# Supplementary note: an antibody Fv against a citrate/malate response regulator

The target is the response regulator of citrate/malate metabolism from Actinomycetes, shown here as a segment that may be a single domain.

Target sequence: MQTAELVRDALHSADDDLSATECAASTGLSRVSARRYLEHFAESGTAEVRLKYGTAGRPERRYHWIGT

Starting antibody, heavy and light variable domains, each numbered sequentially: VH: QVQLVQSGAEVKKPGASVKVSCKASGYTSTYYEDSWVRQAPGQGIEWMGWISYNSARTNYAQKVQGRVTMTTDRSTSTAYMDLRSLRSDDTAVYYCARRLLRRSRSGGGGNFMQVWGQGTTVTVSS VL: DVVMTQSPLSLPVTLGQPASISCRSSQSLPKLLVLPSLNWFQQRPGQSPRRLIYKADKRVSGVPDRFSGSGSGTDFTLKISRVEAEDVGFYYCMQQFKMRYTFGGGTKVEIK

Backbone model:
């Protein structure tokens, strides 16, 4: 569970939210791996997903810590 | 808005314990994390730990690990910090500070320690 | 644990002049840098602390624009462009890392 702890710590440390790319950079994980844990936390109710809309492409998923 | 009101000043002897309360008034979030910090006379701010409202999960600073217990009472929206085996160097003003987690996205101000209690003076003297 | 070192410890300033407060973290460094959870707090005499800056450089709503934060990596700065009498007090940086909070030792700002 060390990898899950790294992602949890990064999510808790974010004052607002973070993307999977930002989480990966913070933890040293691949973006795919970071996203997998972030989605797990979102599904379990530890995090909330907020969509950020840009000018192109799909909206960015940003993960916000809401506790357990 | 939300105010945190702490219990009154305490005078204790070494070896005793103290339990400080922190009650939210006004609107309360159902998701928050409460930190307890203290400030000895003439000193800076020292973080003691936090408790998650929903899970009662805690994380304590090493200096107070083993002597502190943080709890919540959901029915009264009150957080508690119990510090045992008091020493004279535990003399300080104790503050609760609340991180509002859910539905706090308006305003763009972040959420770490957004709301502070007024402080509770604890004096430990023989 | 992360150690946050502030300088100066005491900062006497003439009214209307700028003030600059430094905060340095002991942790190295790229993993903390991506999302700096660096905050600045003000504590006026006899009052509870209040938050001024979050994410190193974002002002909390209602904080005057004479307060600005900057920095990345291990080095962060709080600036007051023109010190006013109401700015007297203590200033603390705070960082969150590994689900723990760490405050700097504080900087006393006073009018000389």
């Amino acid at each position: 569970m060390q990898t899950a702890e790294l992602v949890r710590d990064a999510l808790h440390s974010a004052d607002d939210d973070l993307s999977a790319t930002e989480c990966a950079a913070s933890t040293g994980l691949s973006r795919v791996s970071a996203r997998r844990y972030l989605e797990h936390f979102a599904e379990s109710g530890t995090a909330e997903v907020r969509l950020k809309y840009g000018t192109a492409g799909r909206p960015e998923r940003r993960y916000h810590w809401i506790g357990t | 808005q939300v105010q945190l009101v702490q219990s009154g000043a305490e005078v204790k002897k070494p070896g005793a314990s103290v339990k400080v309360s922190c009650k939210a008034s006004g609107y309360t979030s159902t998701y928050y994390e409460d930190s307890w910090v203290r400030q000895a006379p003439g000193q800076g701010i020292e973080w003691m730990g936090w408790i998650s409202y929903n899970s009662a999960r805690t994380n304590y600073a090493q200096k107070v690990q083993g002597r502190v217990t943080m709890t919540t009472d959901r029915s009264t929206s009150t957080a508690y910090m119990d510090l045992r085996s008091l020493r004279s160097d535990d003399t300080a003003v104790y503050y609760c500070a609340r991180r509002l987690l859910r539905r706090s996205r308006s305003g763009g101000g972040g959420n770490f320690m957004q709301v502070w209690g007024q402080g509770t003076t604890v004096t430990v003297s023989s | 644990d992360v150690v946050m070192t502030q300088s100066p410890l005491s900062l006497p300033v003439t009214l209307g002049q700028p003030a600059s407060i430094s905060c340095r973290s002991s942790q190295s460094l790229p993993k903390l840098l991506v999302l700096p959870s660096l905050n600045w707090f003000q504590q006026r005499p006899g009052q509870s602390p209040r938050r001024l800056i979050y994410k190193a450089d974002k002002r909390v709503s209602g904080v005057p624009d004479r307060f600005s934060g900057s920095g990345s990596g291990t080095d962060f700065t709080l600036k007051i462009s023109r010190v006013e009498a109401e700015d007297v007090g203590f200033y603390y940086c705070m960082q969150q890392f590994k689900m723990r909070y760490t405050f700097g030792g504080g900087t006393k700002v006073e009018i000389k």

All structures and all effects on binding described here are computed, the latter from a structure prediction model's scoring of the interface; none is measured.

## Heavy CDR2 and the start of light CDR1

The first design combines heavy R57K/R105K with light V34L. The variant looks like neither a better nor a worse binder than the incumbent, as modelled, so the starting antibody stays in place. Heavy Arg57, in CDR2, has no lasting contact with the target. Heavy Arg105, in CDR3, lies against the target's Arg50 despite their like charges, and light Val34, in CDR1, rests on target Glu22 and Ala25. The new side chains are not placed reliably. All three changes are conservative in charge or polarity, which may be why little changes.

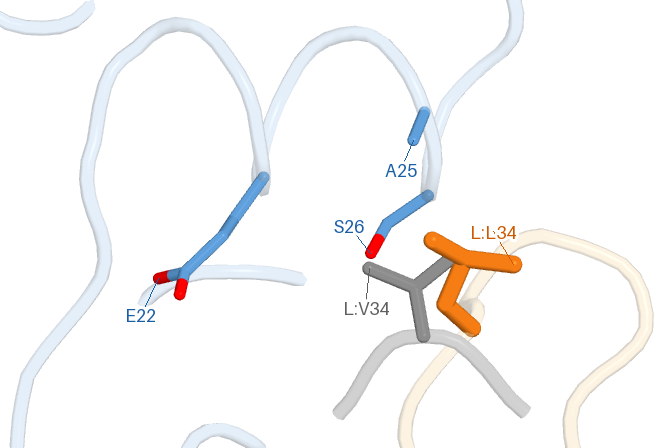
Close-up of light V34L beside target Glu22, Ala25 and Ser26, with the old side chain in gray, the new one in orange and the target in blue. Throughout, dashed lines are the polar contacts of just the one model drawn; the discussion ignores those that don't recur across predictions.

The next design joins heavy R57S to light K31E/S37G. Carrying these changes, the binder is predicted to be no different from the incumbent, which is kept. Heavy Ser57 gains a hydrogen bond to target Thr68. Light Glu31 loses the contact that Lys31 makes with Ser26, and light Gly37 gives up a slight touch on Ser13. Elsewhere, light Tyr101 now packs against His12, while light Leu35 leaves Leu18 and Glu22. These gains and losses may simply offset one another.

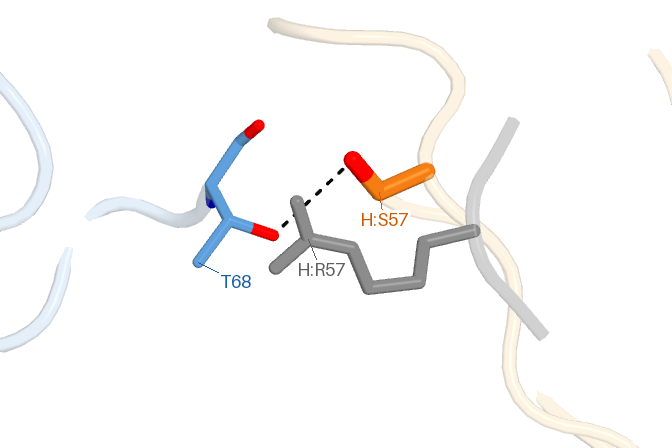
Close-up of heavy R57S beside target Thr68.

## Heavy Arg99 and light CDR1

Heavy R99H/R105D is tried together with light M99S; binding to the target drops, per model, and the incumbent stays. Heavy Arg99, in CDR3, hydrogen-bonds to the backbone of target His12 and Ala14 and to the His12 side chain. Light Met99, in CDR3, covers Arg8, Asp9, His12 and Trp65. None of the replacements has a dependable position. Serine is far smaller and more polar than methionine, so lost nonpolar cover is a plausible cost, but the three changes cannot be separated here.

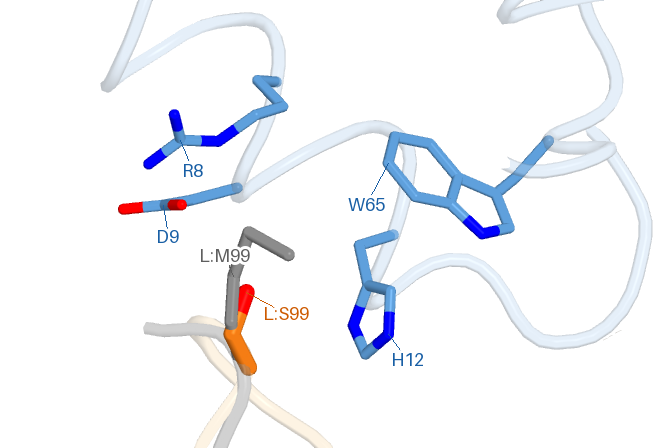
Close-up of light M99S, laid onto the earlier design's pose, beside target Arg8, Asp9, His12 and Trp65.

Light P30Y changes a single residue early in CDR1. The variant looks like a better binder than the incumbent, by prediction, and becomes the new incumbent. The contacts do not explain why: neither Pro30 nor Tyr30 settles against the target in these models, and the only listed difference is that light Leu35 no longer packs on Glu22.

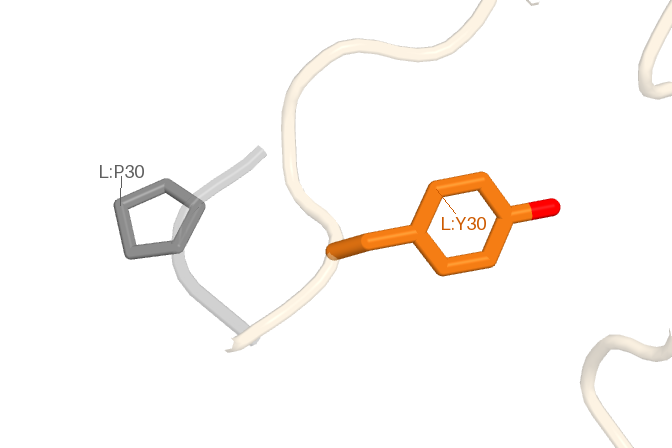
Close-up of light P30Y, with the old binder laid onto the new pose and no target residue close enough to be drawn.

Heavy R99I is tested alone. Carrying it, the binder is probably far weaker than the incumbent, according to the model, and the change is not kept. Arg99 holds the His12 side chain and the backbone of His12 and Ala14 through hydrogen bonds. Isoleucine's position is uncertain, but its side chain cannot form hydrogen bonds at all, which likely accounts for much of the predicted loss.

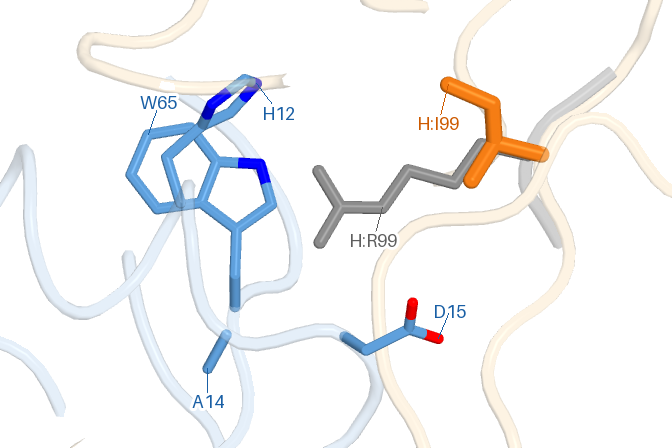
Close-up of heavy R99I, laid onto the earlier design's pose, beside target His12, Ala14, Asp15 and Trp65.

Light P36A, further along CDR1, is tried next; binding to the target holds steady, per model, and the incumbent remains. Neither Pro36 nor Ala36 makes a lasting contact. Around them, light Tyr30 reaches Ser26, light Leu35 reaches Ala14, and the backbone of light Gln96 hydrogen-bonds to Ser13, while heavy Phe112 leaves Ala14. Alanine's small side chain may add too little to matter.

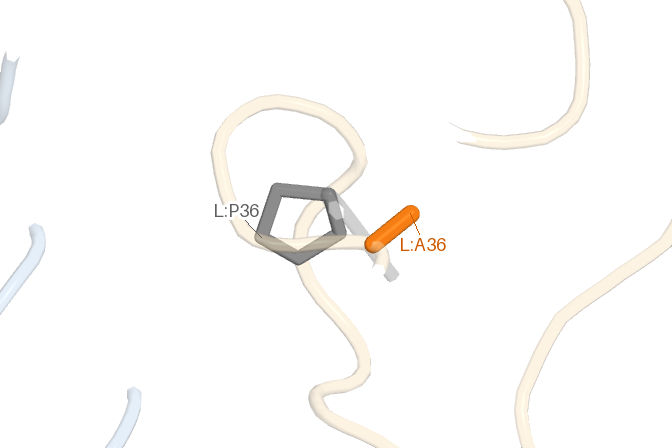
Close-up of light P36A, with no target residue close enough to be drawn.

## Heavy Leu101 and light Tyr101

Heavy L101V/G109Y is paired with light Y101N. The variant looks like a far worse binder than the incumbent, as computed, and is set aside. Heavy Leu101, in CDR3, packs on target Trp65 and Ile66 while its backbone hydrogen-bonds to His64. Light Tyr101, in CDR3, packs on His12; heavy Gly109 has no settled contact. The new residues cannot be placed with confidence. Valine and asparagine both offer less nonpolar surface than the residues they replace, a possible reason, though the blame cannot be divided.

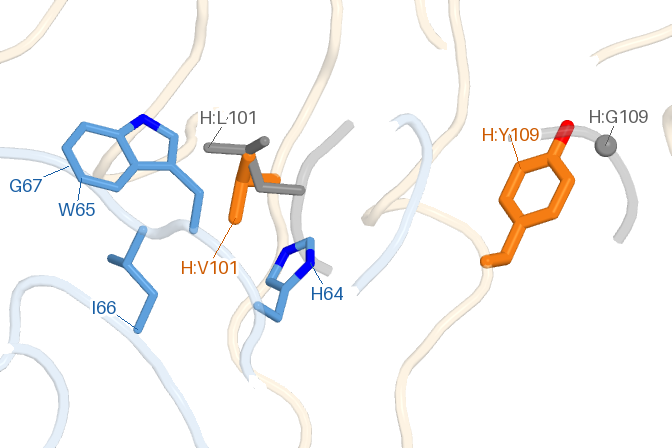
Close-up of heavy L101V and G109Y beside target His64, Trp65, Ile66 and Gly67.

Light Y101K isolates one of those positions. Carrying it, the binder is probably much weaker than the incumbent, by the model's estimate, and the incumbent stands. Tyrosine's contact is with target His12 alone, and lysine's placement is unclear. The swap removes an aromatic ring and brings in a positive charge, which probably suits this spot beside His12 less well. A single contact is still a thin explanation for so large a predicted effect.

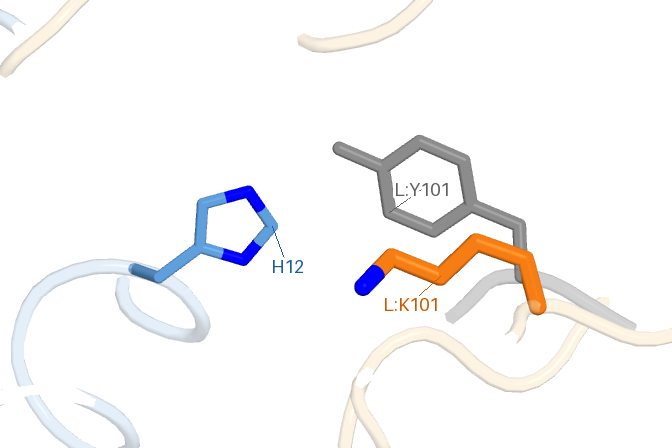
Close-up of light Y101K, laid onto the earlier design's pose, beside target His12.

Heavy L101F is tried on its own; binding to the target drops, per model, and leucine is retained. Phenylalanine is also nonpolar, yet the model does not settle it where Leu101 meets Trp65 and Ile66. Its larger ring may not fit the space that leucine fills.

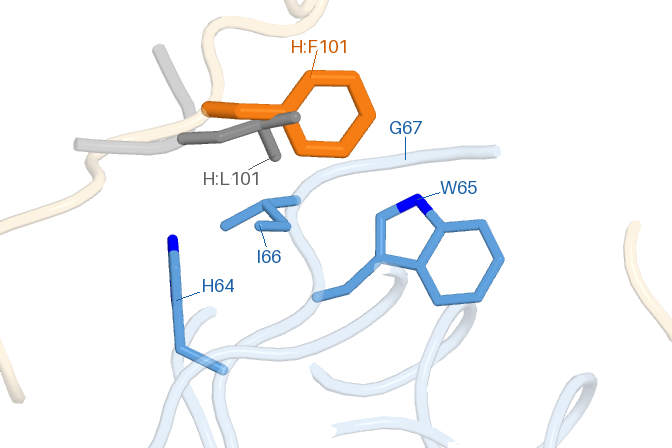
Close-up of heavy L101F beside target His64, Trp65, Ile66 and Gly67.

## The heavy CDR3 tip and light CDR3

Heavy G110H/F112A is combined with light L33E. The variant looks like a worse binder than the incumbent, as predicted, and is not carried forward. Heavy Gly110 only grazes target Asp15, heavy Phe112 packs on Ser13, Ala14 and Asp15, and light Leu33, in CDR1, has no stable contact. The replacements' positions are all doubtful. Histidine is much bulkier than glycine and may crowd the loop tip, but no single change can be held responsible.

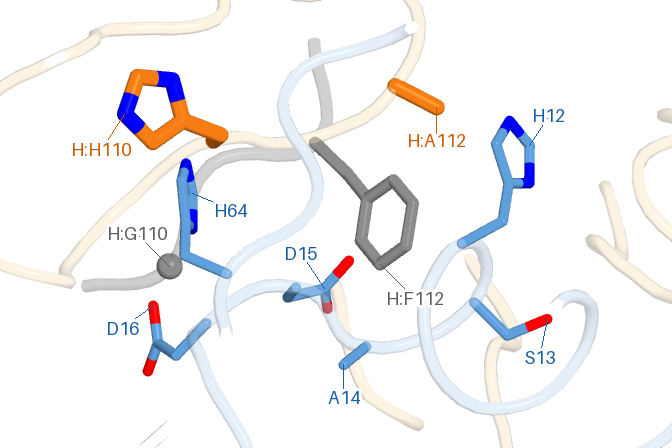
Close-up of heavy G110H and F112A beside target His12, Ser13, Ala14, Asp15, Asp16 and His64.

Heavy F112A returns, now with light Q96K/K98Q. Carrying the three, the binder is probably stronger than the incumbent, in the model's view, and all three are kept. Heavy Ala112 retains only a slight touch on Asp15. Light Gln96, in CDR3, hydrogen-bonds to His12 and packs on His12 and Ser13; Lys96 keeps Ser13 and forms a salt bridge with Asp15. Light Gln98 stays at the margin, near Asp9 and Ser13. Light Asn39 and the backbone of light Lys55 gain hydrogen bonds to Asp15, while heavy Asn111 loses its own and light Tyr54 its packing there. The new pairing of opposite charges may help, though the changes are not isolated.

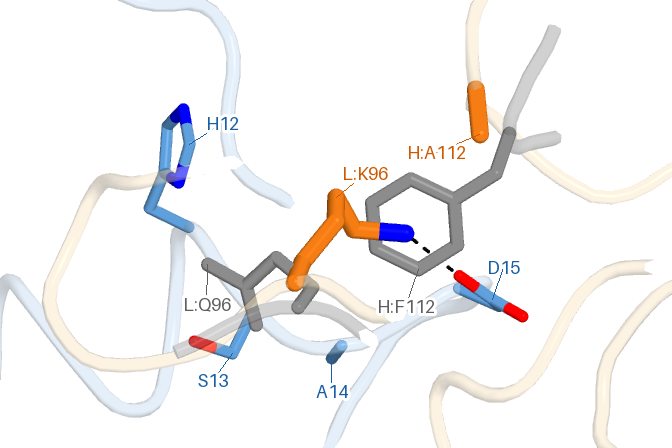
Close-up of light Q96K and heavy F112A beside target His12, Ser13, Ala14 and Asp15.

## Light CDR1 and heavy CDR2

Light L32R is tried in CDR1; binding to the target holds steady, per model, and the incumbent stays. Leu32 merely brushes Ser26, whereas Arg32 packs on Leu6 and forms a salt bridge with Asp9. Light Leu35 also gains Ser26, and heavy Arg103 and Asn111 gain contacts with Arg50 and Asp15, but light Val34 leaves Glu22. The cost of drawing charged groups out of water may cancel the benefit of the salt bridge.

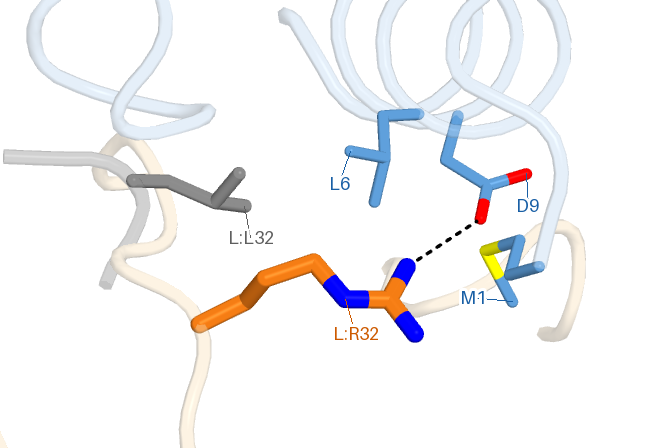
Close-up of light L32R, with the old binder laid onto the new pose, beside target Met1, Leu6 and Asp9.

Heavy S52T makes a small change in CDR2. The variant looks like neither a better nor a worse binder than the incumbent, on prediction, and serine stays. Ser52 hydrogen-bonds to the backbone of Gly67; Thr52 packs on that glycine instead. Heavy Glu33 and Trp50 gain hydrogen bonds to Trp65 and His12. Threonine keeps the hydroxyl and adds only a methyl group, in line with a small effect.

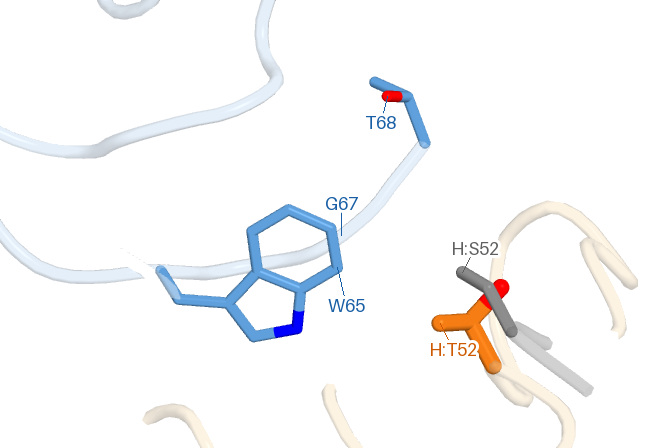
Close-up of heavy S52T beside target Trp65, Gly67 and Thr68.

Heavy S55F/L101S comes with light Y101D. Carrying all three, the binder is probably far weaker than the incumbent, the model suggests, and none is kept. Heavy Ser55, in CDR2, sits at the edge of Gly67 and Thr68. Leu101 still packs on Trp65 and Ile66, and light Tyr101 on His12. The replacements have no trustworthy placement. Serine and aspartate put polar groups where nonpolar or aromatic ones sat, a likely cost, although the shares remain unknown.

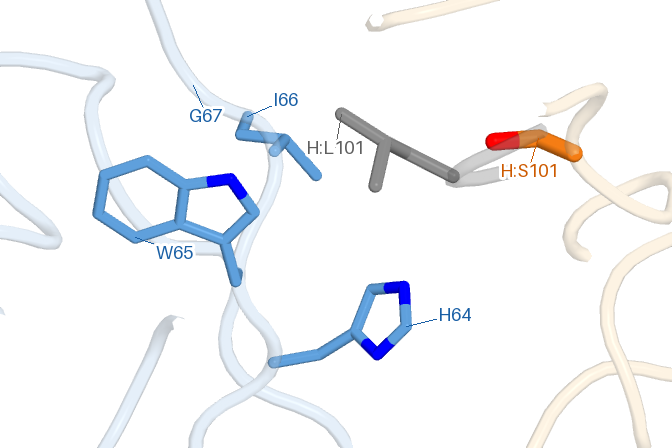
Close-up of heavy L101S, laid onto the earlier design's pose, beside target His64, Trp65, Ile66 and Gly67.

## Light CDR1 and light CDR3

Light P36L is tried alone; binding to the target rises, per model, and leucine joins the incumbent. Pro36 has only a faint contact with target Asp15, whereas Leu36 forms a backbone-to-backbone hydrogen bond with it. Light Tyr30, Leu32 and Leu33 gain Thr27, Ala25 and Ala10, while Val34 and Leu35 lose Glu22 and Leu18. Leucine's larger nonpolar side chain may favor this loop arrangement, which the smaller alanine did not produce.

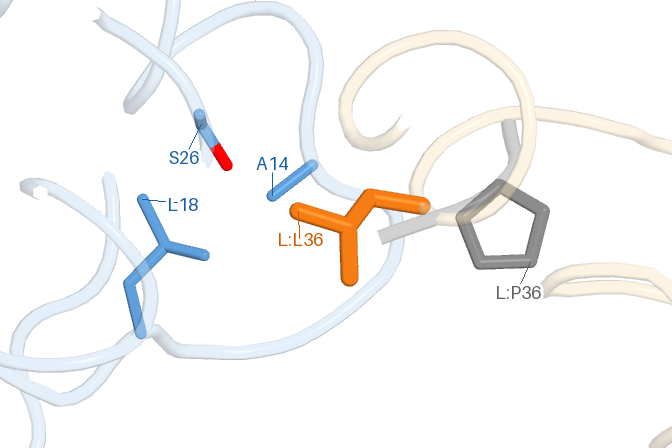
Close-up of light P36L beside target Ala14, Leu18 and Ser26.

Light M99F revisits CDR3. The variant looks like neither a better nor a worse binder than the incumbent, as modelled, so methionine stays. Phe99 keeps Asp9, His12 and Trp65 and adds Arg8, and the backbone of light Gln98 hydrogen-bonds to Asp9. Against that, heavy Arg103 loses its salt bridge with Asp16. Both side chains are large and nonpolar, which probably explains their similar standing.

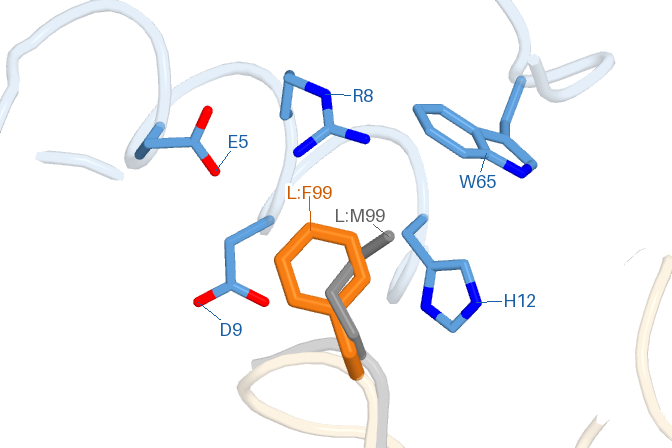
Close-up of light M99F beside target Glu5, Arg8, Asp9, His12 and Trp65.

Light L36N puts a polar residue in CDR1. Carrying it, the binder is probably weaker than the incumbent, by prediction, and leucine remains. Asn36 loses the backbone hydrogen bond with Asp15, and light Leu32 and Leu33 leave Ala25 and Ala10. Light Ser37 gains hydrogen bonds to the backbone of Ser13 and Asp15, and Leu35 reaches Ala14, evidently without full compensation. Asparagine's polarity may suit this loop less well.

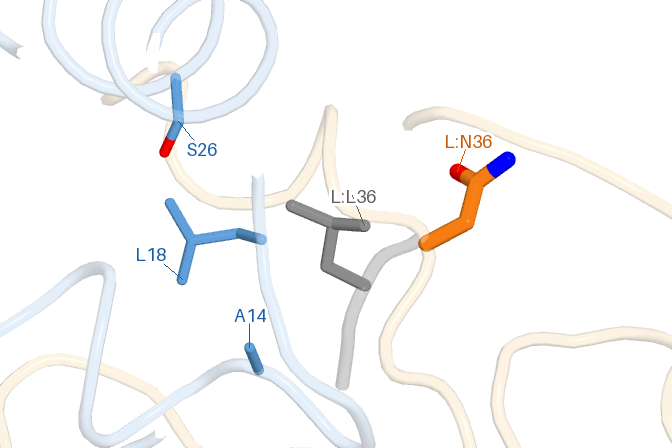
Close-up of light L36N beside target Ala14, Leu18 and Ser26.

Heavy S55D is tried with light Y30F/Y101D; binding to the target drops sharply, per model, and the incumbent is unchanged. Heavy Asp55 gains a hydrogen bond and packing on Thr68. Light Phe30 keeps Leu6 but loses Ser26 and Thr27, and light Asp101 loses Tyr101's slight contact with His12. The whole pose shifts: heavy Tyr32 reaches His64, Trp65 and Ile66, while Arg99 loses the His12 backbone and Leu101 loses Trp65. Replacing an aromatic ring with a negative charge at light 101 may contribute, but the changes are not separated.

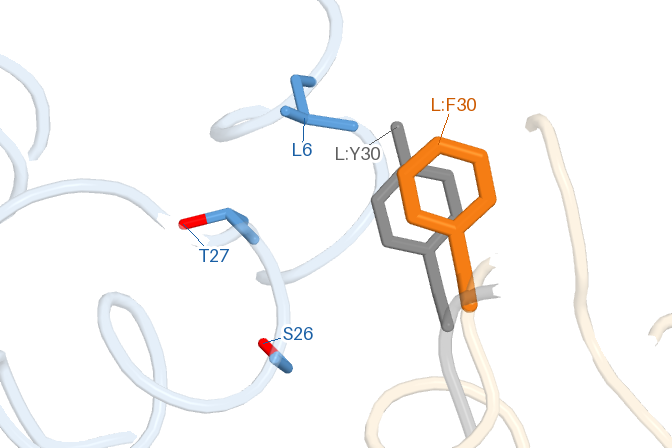
Close-up of light Y30F beside target Leu6, Ser26 and Thr27.

The overall best design carries heavy F112A and light P30Y/P36L/Q96K/K98Q. It is predicted to bind far better than the starting antibody, with moderate confidence in its modelled interface.

Best design, heavy and light variable domains: VH: QVQLVQSGAEVKKPGASVKVSCKASGYTSTYYEDSWVRQAPGQGIEWMGWISYNSARTNYAQKVQGRVTMTTDRSTSTAYMDLRSLRSDDTAVYYCARRLLRRSRSGGGGNAMQVWGQGTTVTVSS VL: DVVMTQSPLSLPVTLGQPASISCRSSQSLYKLLVLLSLNWFQQRPGQSPRRLIYKADKRVSGVPDRFSGSGSGTDFTLKISRVEAEDVGFYYCMQKFQMRYTFGGGTKVEIK

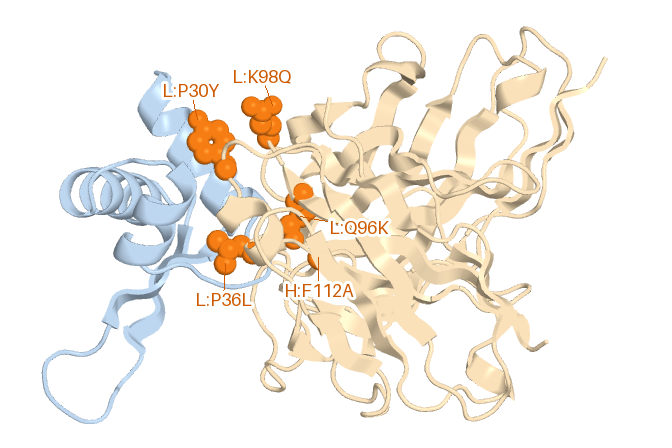
The whole final complex, with the target in pale blue, the binder in pale orange and the side chains that differ from the start as orange spheres.

## What this target wants from a binder

The predictions favor keeping arginine at heavy 99, where its hydrogen bonds reach target His12 and Ala14; isoleucine alone is predicted to be very costly. They also favor leucine at heavy 101, against Trp65 and Ile66. Phenylalanine alone is unfavorable there, and valine and serine appear only in poor combinations.

On the light chain, tyrosine at 101 is best left alone: lysine fails by itself in the model, and asparagine and aspartate fail in company. Position 99 favors a large nonpolar side chain, methionine or phenylalanine, over Asp9, His12 and Trp65; serine there is tested only alongside other changes. Position 36 favors leucine over proline, alanine or asparagine, and position 30 favors tyrosine over proline for reasons the contacts leave open.

Target Asp15 is a recurring partner, and lysine at light 96 offers it an opposite charge, though that benefit is predicted only together with heavy F112A and light K98Q. Heavy 52 and 57 and light 32 look more tolerant. What the predictions advise against is giving up the arginine at heavy 99, the leucine at heavy 101 or the aromatic ring at light 101 for the sake of a new contact elsewhere.